# Fitting a nanobody to a Streptomyces glyoxalase

The site on this Streptomyces glyoxalase posed a problem of mixed chemistry. Aliphatic and aromatic side chains on its strands lay alongside a glutamate and a glutamine, while its loops offered methionine, prolines, serines and histidines. A binder had to cover the nonpolar surface without stranding the polar groups. All structures and changes in binding described here were computed, with nothing measured.

Target sequence: MSTPAAGPPLPVTTLLAVAPVTDLPRATTWYTHLLGRPADTHPMPSLAEWQLTPDTWLQLFHSPEHAGSTLINIGVPDLDRALAELAERGLEADTPQEGAGGTVRFAALYDPEGNRVTLIEGRG

Starting nanobody: EVQLVESGGGLVQAGGSLRLSCVASGIISPNSPMAWYRQPPGNERDWVATILADMTDYADSVKGRFTVSRDNAKNTLYLQMNSLEPEDTATYYCWDKLYDIWGQGTLVTVSS

A model of the two together, with the target as the first chain:
Amino acid sequence: MSTPAAGPPLPVTTLLAVAPVTDLPRATTWYTHLLGRPADTHPMPSLAEWQLTPDTWLQLFHSPEHAGSTLINIGVPDLDRALAELAERGLEADTPQEGAGGTVRFAALYDPEGNRVTLIEGRG
Amino acid sequence: EVQLVESGGGLVQAGGSLRLSCVASGIISPNSPMAWYRQPPGNERDWVATILADMTDYADSVKGRFTVSRDNAKNTLYLQMNSLEPEDTATYYCWDKLYDIWGQGTLVTVSS
């Protein structure tokens, strides 16, 4: 039985997830369709951002050398409804799957860079 | 209060090199996007380069000649400027996105 680390847990207040891309305008359009709204900020030419929740952000960053390898999980309240709405916007996901003994349902989408965005229902 | 202070500017002949430094007075997140901008005399401030973690991006006019880097242990952002041209003459500013703070700038003058 290992001894727990000393000190208090990390007091996290914010999470920013970064998806590197080769074509920022094209990627911004894709994520606009995914999220159903335009980027909230473009603080510099290399960066577009959406605030997904009060405490979480998605960032697209122009970096061709790092593009295509990001994995992002996004929790949604109703996967079937989300996928139907995304299909109407021209976005198709993989077939939904179950995990964690049926307590989690999920489906992945791929942006134009090959970054994987997985929608997850039932987490927590 | 976190402040950014640029240094390393000066007069250099065309074809020369300079290394600019931007030192933070407090802790800067290594994952905060930081950028270099420059303001040529009588002109608007132009974006030069951005660094986010170990990822970098550059304006077309400086690509291949300038390199941005960060030393997290020293809270310092660098801009290595090679093959300088008279058109690179400007006051150079660093900016931290997370804190939304600018340095006071350092002047670079490139003579022909």

Residues are numbered sequentially along each chain, without an antibody scheme. In the starting model, the nanobody's CDR2 lay across target Val18, Phe61 and the loop around His62, and CDR3 met Pro43, Met44 and Glu49. Binder Pro33 in CDR1 touched target Leu47, and framework Trp47 rested on target Pro45. Every replacement was made in the current lead, initially this design, and judged against it.

## Round 1: proline 33 to threonine and aspartate 57 to glutamine

Replacing proline 33 with threonine and aspartate 57 with glutamine was predicted to be deleterious. Binder Pro33 had lain against target Leu47, while Asp57 had hydrogen-bonded to target Ser46 and His62. The variant could not be placed reliably, and neither replacement could be blamed separately.

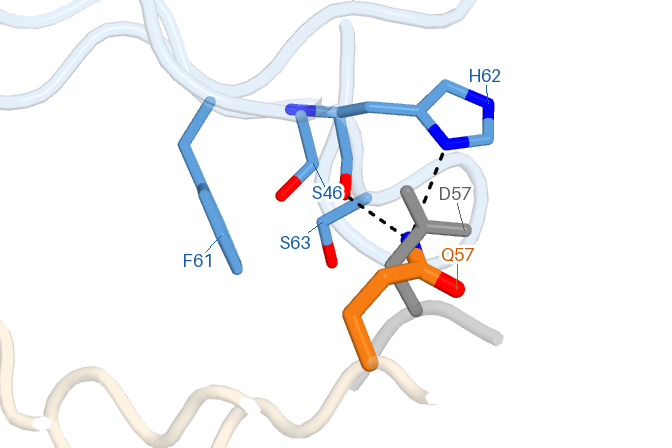
Aspartate 57 to glutamine near target Ser46 and His62, with the old side chain gray, the new one orange and target residues blue. Throughout, dashed lines are the polar contacts of just the one model drawn; the description keeps to bonds found in a majority of the models.

## Round 2: aspartate 57 to lysine

Changing aspartate 57 to lysine alone lowered predicted affinity. No dependable binding mode emerged. A short carboxylate had become a long, positively charged chain, presumably unable to accept the hydrogen bonds from target Ser46 and His62.

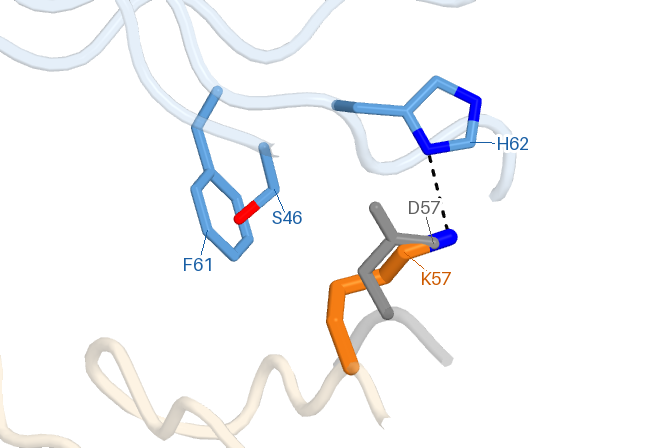
Aspartate 57 to lysine beside target Ser46, Phe61 and His62.

## Round 3: lysine 97 to phenylalanine

The CDR3 replacement of lysine 97 with phenylalanine gave a poorer predicted binder. Lys97 had leaned on target Pro43 and formed a salt bridge with Glu49. The new complex was too uncertain to interpret, but a bare phenyl ring would offer that carboxylate no polar partner.

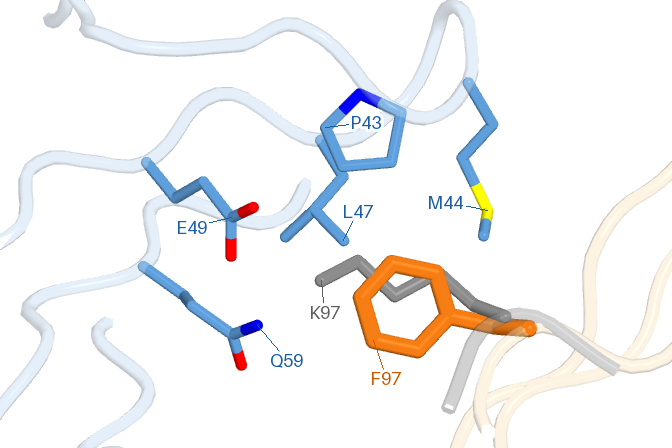
Lysine 97 to phenylalanine near target Pro43, Leu47 and Glu49.

## Round 4: leucine 52 to phenylalanine

With leucine 52 changed to phenylalanine, predicted affinity increased. This CDR2 position kept its contacts with target Val18 and Phe61 and now also reached Gln59. The broader ring probably covered the largely nonpolar strand surface more fully. The variant became the current lead.

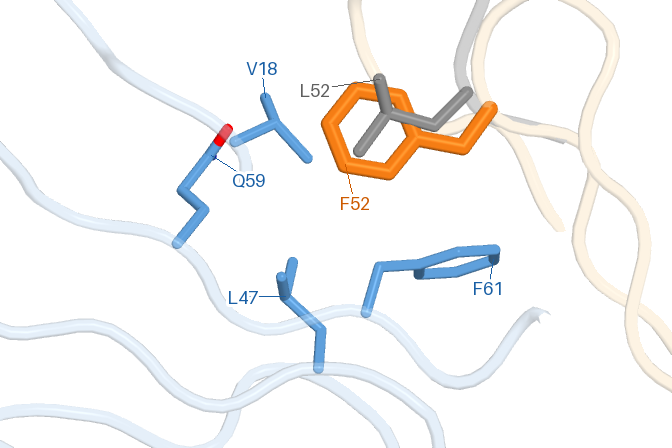
Leucine 52 to phenylalanine against target Val18, Gln59 and Phe61.

## Round 5: aspartate 57 to leucine

Aspartate 57 to leucine was predicted to be strongly deleterious. The model no longer settled on a credible complex. Leucine branches like aspartate but cannot hydrogen-bond through its side chain, suggesting that target Ser46 and His62 needed polarity as well as shape.

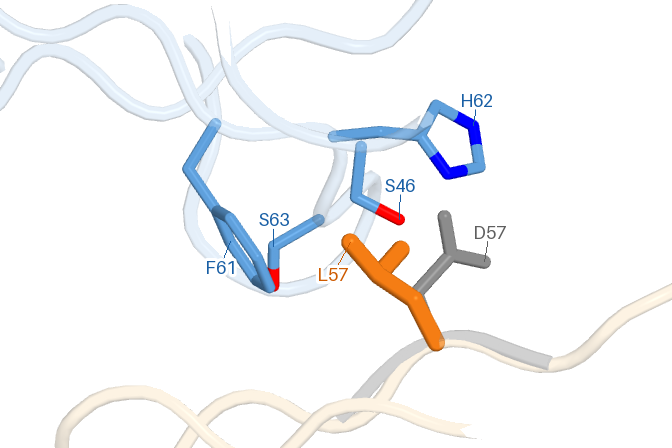
Aspartate 57 to leucine, laid onto the earlier design's pose near target Ser46 and His62.

## Round 6: threonine 50 to glycine

Predicted affinity fell sharply when threonine 50 became glycine. In the current lead this CDR2 residue sat against target Met44 and Phe61; without it, the docking was uncertain. Removing the side chain may have left a cavity between two hydrophobic groups, or loosened the binder's backbone.

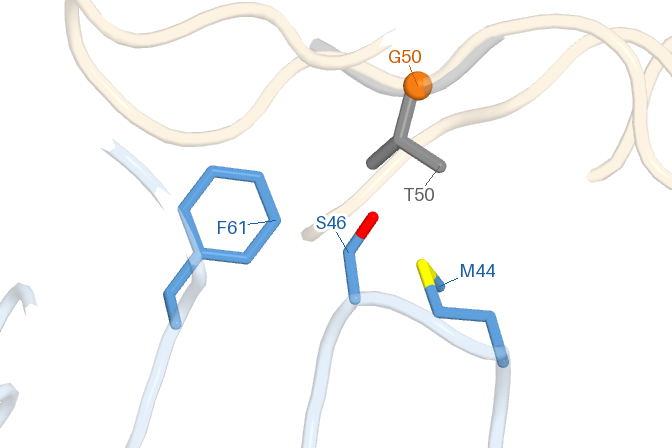
Threonine 50 to glycine, laid onto the earlier design's pose by target Met44 and Phe61.

## Round 7: tryptophan 95 to valine

Tryptophan 95 to valine produced a much poorer predicted binder. The indole, at the base of CDR3, had been resting on target Met44, and the variant found no convincing orientation. Valine was probably too short to provide the same broad surface for the methionine.

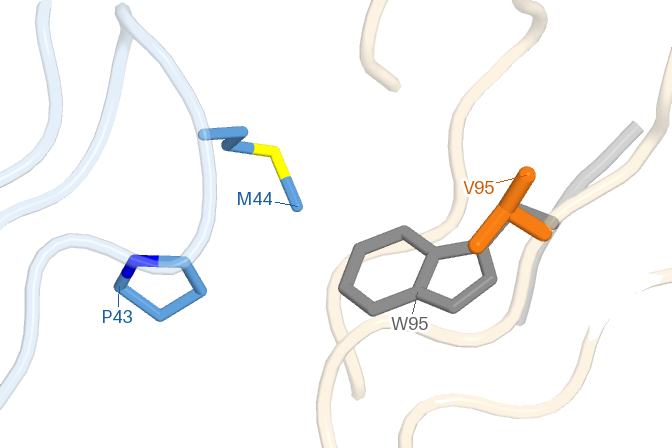
Tryptophan 95 to valine next to target Pro43 and Met44.

## Round 8: lysine 97 to tyrosine

Changing lysine 97 to tyrosine was predicted to be beneficial. The salt bridge disappeared, but the ring lay against target Pro43, Leu47 and Glu49, and the residue hydrogen-bonded to Glu49 and Gln59. The contrast with phenylalanine pointed to the hydroxyl, although that replacement had been tested before Phe52 was present. Tyr97 joined Phe52 in the current lead.

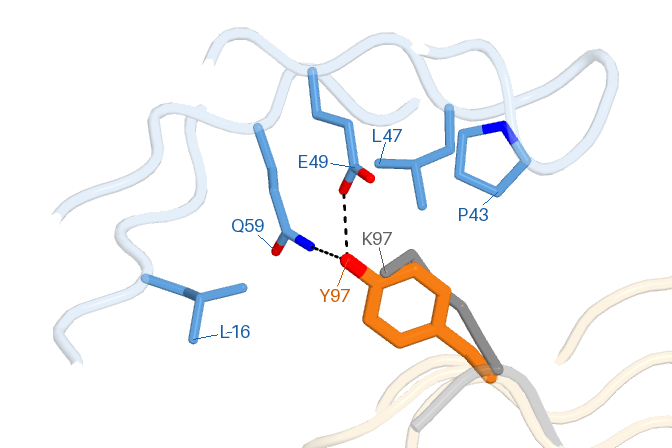
Lysine 97 to tyrosine among target Pro43, Leu47, Glu49 and Gln59.

## Round 9: tyrosine 97 to leucine

Predicted affinity was lower after tyrosine 97 became leucine. The new side chain touched only target Pro43, giving up Leu47 and the hydrogen bonds to Glu49 and Gln59. Elsewhere, binder Trp95 gained contact with target Pro43, while binder Asp54 lost its hold on target His66. Hydrophobicity alone seemed insufficient here.

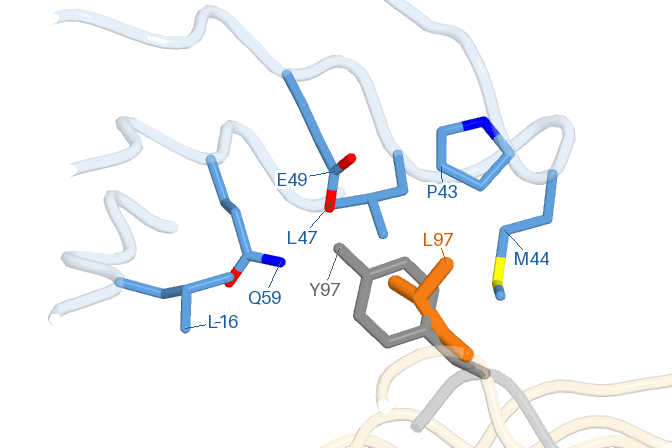
Tyrosine 97 to leucine near target Pro43, Leu47 and Glu49.

## Round 10: phenylalanine 52 to tyrosine and tyrosine 97 to threonine

Combining phenylalanine 52 to tyrosine with tyrosine 97 to threonine decreased predicted affinity. Tyr52 stayed on target Val18 and Phe61 and added a hydrogen bond to Gln59. Thr97, however, merely grazed target Met44, with all the tyrosine's contacts gone. That loss was a plausible cause, but the two effects were not separated.

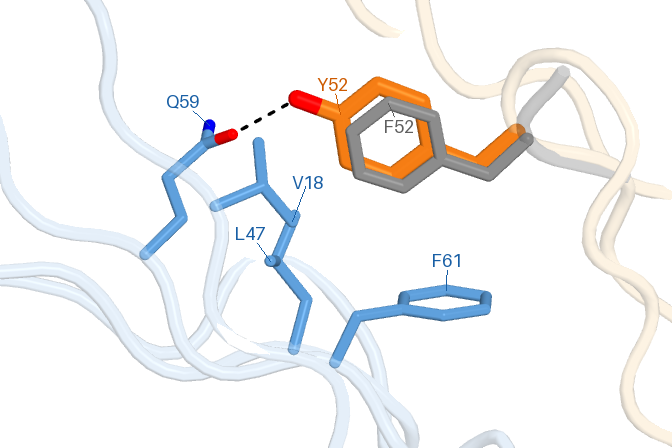
Phenylalanine 52 to tyrosine beside target Val18, Gln59 and Phe61.

## Round 11: threonine 50 to tyrosine and phenylalanine 52 to glutamine

The variant carrying threonine 50 to tyrosine and phenylalanine 52 to glutamine was far inferior by the score. Both original residues had touched target Phe61, and no trustworthy arrangement survived their replacement. Tyrosine may have crowded target Met44, or glutamine may have been too polar for Val18; either could have sufficed.

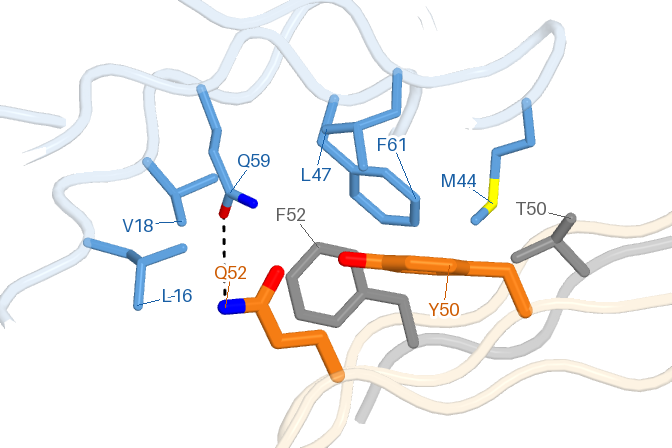
Threonine 50 to tyrosine and phenylalanine 52 to glutamine near target Val18, Met44 and Phe61.

## Round 12: methionine 55 to histidine

Methionine 55 to histidine reduced predicted affinity greatly. The CDR2 methionine had nestled among target Pro20, Phe61, Ser63 and His66, whereas the variant's placement was unresolved. A rigid, polar ring probably could not follow the contours that the flexible thioether chain had occupied.

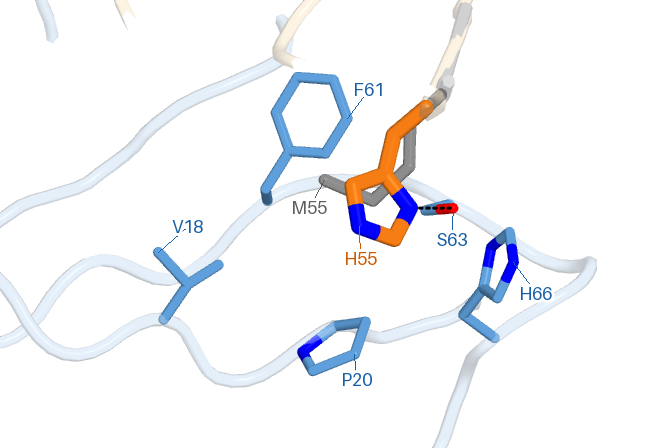
Methionine 55 to histidine among target Pro20, Phe61, Ser63 and His66.

## Round 13: threonine 50 to valine and alanine 53 to glycine

Together, threonine 50 to valine and alanine 53 to glycine made a better predicted binder. Val50 met target Met44 and Phe61 just as threonine had, with a methyl in place of the hydroxyl. Position 53 had no consistent target contact before or after. Binder Met55 gained target Val18, while binder Pro33 and Asp54 lost target Met44 and His66, respectively. Both replacements were kept, with the credit unassigned.

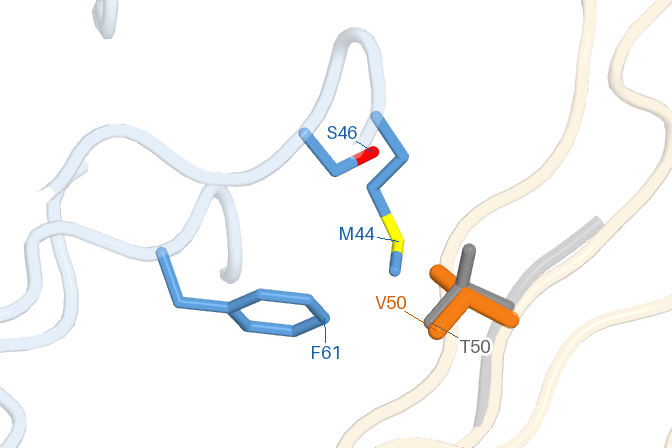
Threonine 50 to valine near target Met44, Ser46 and Phe61.

## Round 14: aspartate 54 to asparagine and tyrosine 97 to tryptophan

Aspartate 54 to asparagine with tyrosine 97 to tryptophan was predicted to be deleterious. Position 54 only brushed target His66 in either form. Trp97 retained a hydrogen bond to target Glu49 and reached Leu16, but lost Pro43, Leu47 and Gln59. The larger ring may have fitted less well, despite some added contacts elsewhere, though the asparagine could also have contributed.

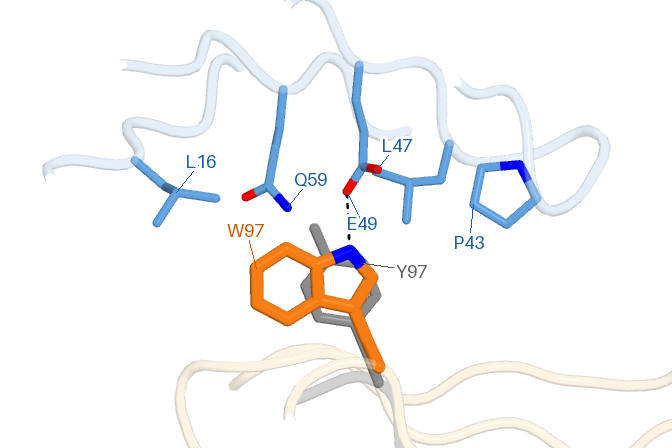
Tyrosine 97 to tryptophan near target Leu16, Pro43, Leu47 and Glu49.

## Round 15: leucine 98 to proline

Predicted affinity rose when leucine 98 became proline. Neither residue made lasting contact with the target, so the effect was probably indirect, perhaps through restraint of the CDR3 backbone. Binder Tyr97 and Ala35 both gained contact with target Met44, although Tyr97 lost its hydrogen bond to Gln59 and binder Met55 left Val18. Pro98 was carried forward.

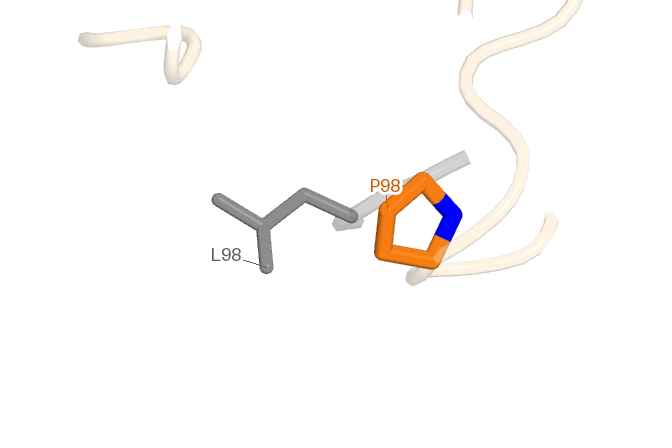
Leucine 98 to proline, with no target residue close enough to be drawn.

## Round 16: valine 50 to threonine and tyrosine 99 to histidine

Returning valine 50 to threonine while changing tyrosine 99 to histidine was predicted to be neutral. Thr50 kept target Met44 and Phe61 and hydrogen-bonded to Ser46, but binder Asp57 lost its own bond to that serine, and binder Ala35 lost target Met44. Position 99 stayed clear of the interface. The hydrogen bond had apparently just changed hands, and the current lead was retained.

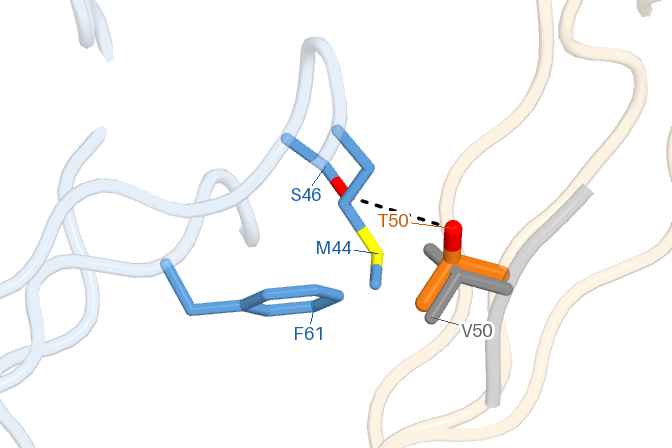
Valine 50 to threonine beside target Met44, Ser46 and Phe61.

## Round 17: proline 30 to glycine and serine 32 to glycine

With proline 30 and serine 32 both changed to glycine, predicted affinity was higher. Neither CDR1 position engaged the target steadily in either design, and the contacts did not explain the gain. The pair entered the current lead.

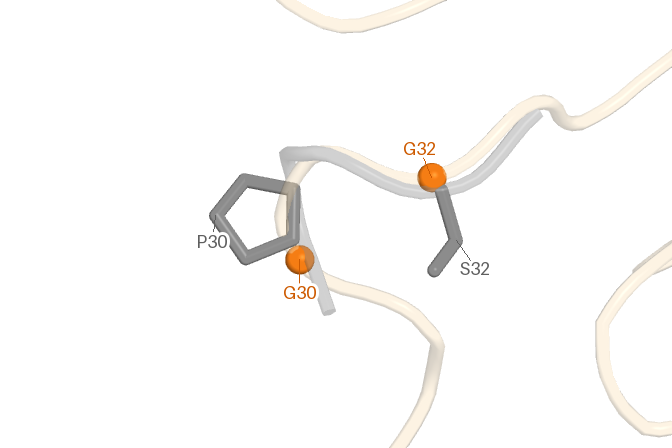
Proline 30 to glycine and serine 32 to glycine, with no target residue near enough to be drawn.

## Round 18: phenylalanine 52 to leucine and aspartate 57 to arginine

Phenylalanine 52 to leucine together with aspartate 57 to arginine was predicted to be severely deleterious. The ring on target Val18, Gln59 and Phe61 and the carboxylate at Ser46 and His62 were both removed, and no reliable complex resulted. Leucine had been tolerated in the starting design, so suspicion fell mainly on the long, positive arginine, though it was not tested alone.

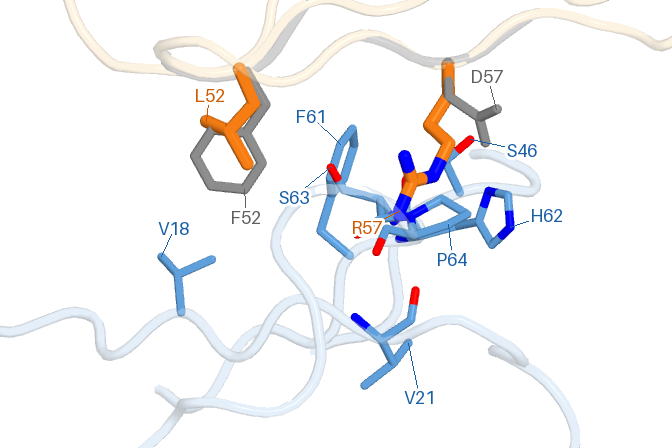
Phenylalanine 52 to leucine and aspartate 57 to arginine, laid onto the earlier design's pose near target Val18, Ser46, Phe61 and His62.

## Round 19: methionine 55 to isoleucine

Methionine 55 to isoleucine left predicted affinity much lower. With the methionine gone from target Pro20, Phe61, Ser63 and His66, the binding mode was again in doubt. Isoleucine is nonpolar but shorter and branched, so this result and the histidine variant together suggested a need for reach and flexibility.

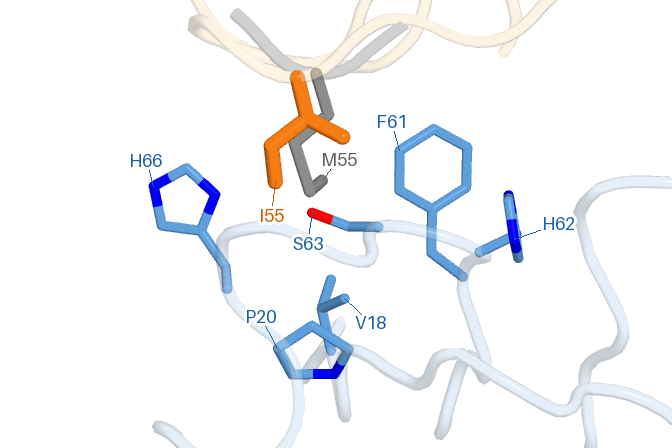
Methionine 55 to isoleucine among target Pro20, Phe61, Ser63 and His66.

## The resulting design

The best design came from round 17. It carried Gly30, Gly32, Val50, Phe52, Gly53, Tyr97 and Pro98, had a confidently modelled interface, and was a far better predicted binder than the starting nanobody.

Final sequence: EVQLVESGGGLVQAGGSLRLSCVASGIISGNGPMAWYRQPPGNERDWVAVIFGDMTDYADSVKGRFTVSRDNAKNTLYLQMNSLEPEDTATYYCWDYPYDIWGQGTLVTVSS

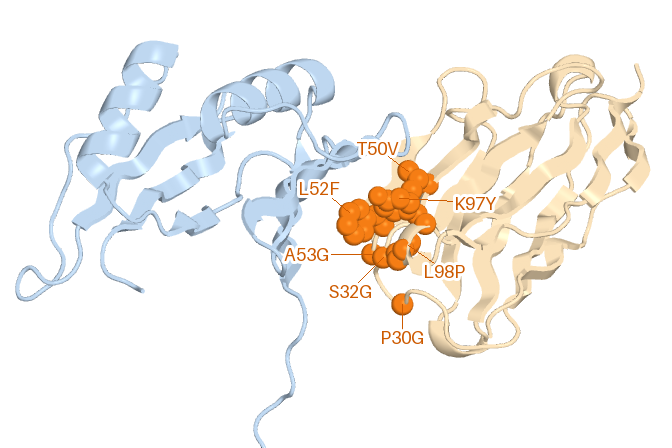
The whole final complex, with the target pale blue, the binder pale orange and side chains that differ from the start as orange spheres.

## What this target wants from a binder

The predictions favored a nonpolar CDR2 surface around target Phe61: a small branched residue at binder position 50, valine or threonine, phenylalanine at 52, and methionine at 55. Beside it they favored Asp57, a short acceptor for target Ser46 and His62.

In CDR3, they favored Trp95 over target Pro43 and Met44, and Tyr97, whose ring covered Pro43, Met44 and Leu47 while the residue hydrogen-bonded to Glu49. Binder Pro33, Ala35 and Trp47 completed the interface, though none was tested alone. Proline at 98 and paired glycines at 30 and 32 helped the prediction without steady contacts of their own.

The predictions argued against a positive or hydrophobic residue at 57, a rigid or branched one at 55, and stripping bulk from 50 or 95. At 97, they disfavored purely nonpolar side chains that left target Glu49 without a partner.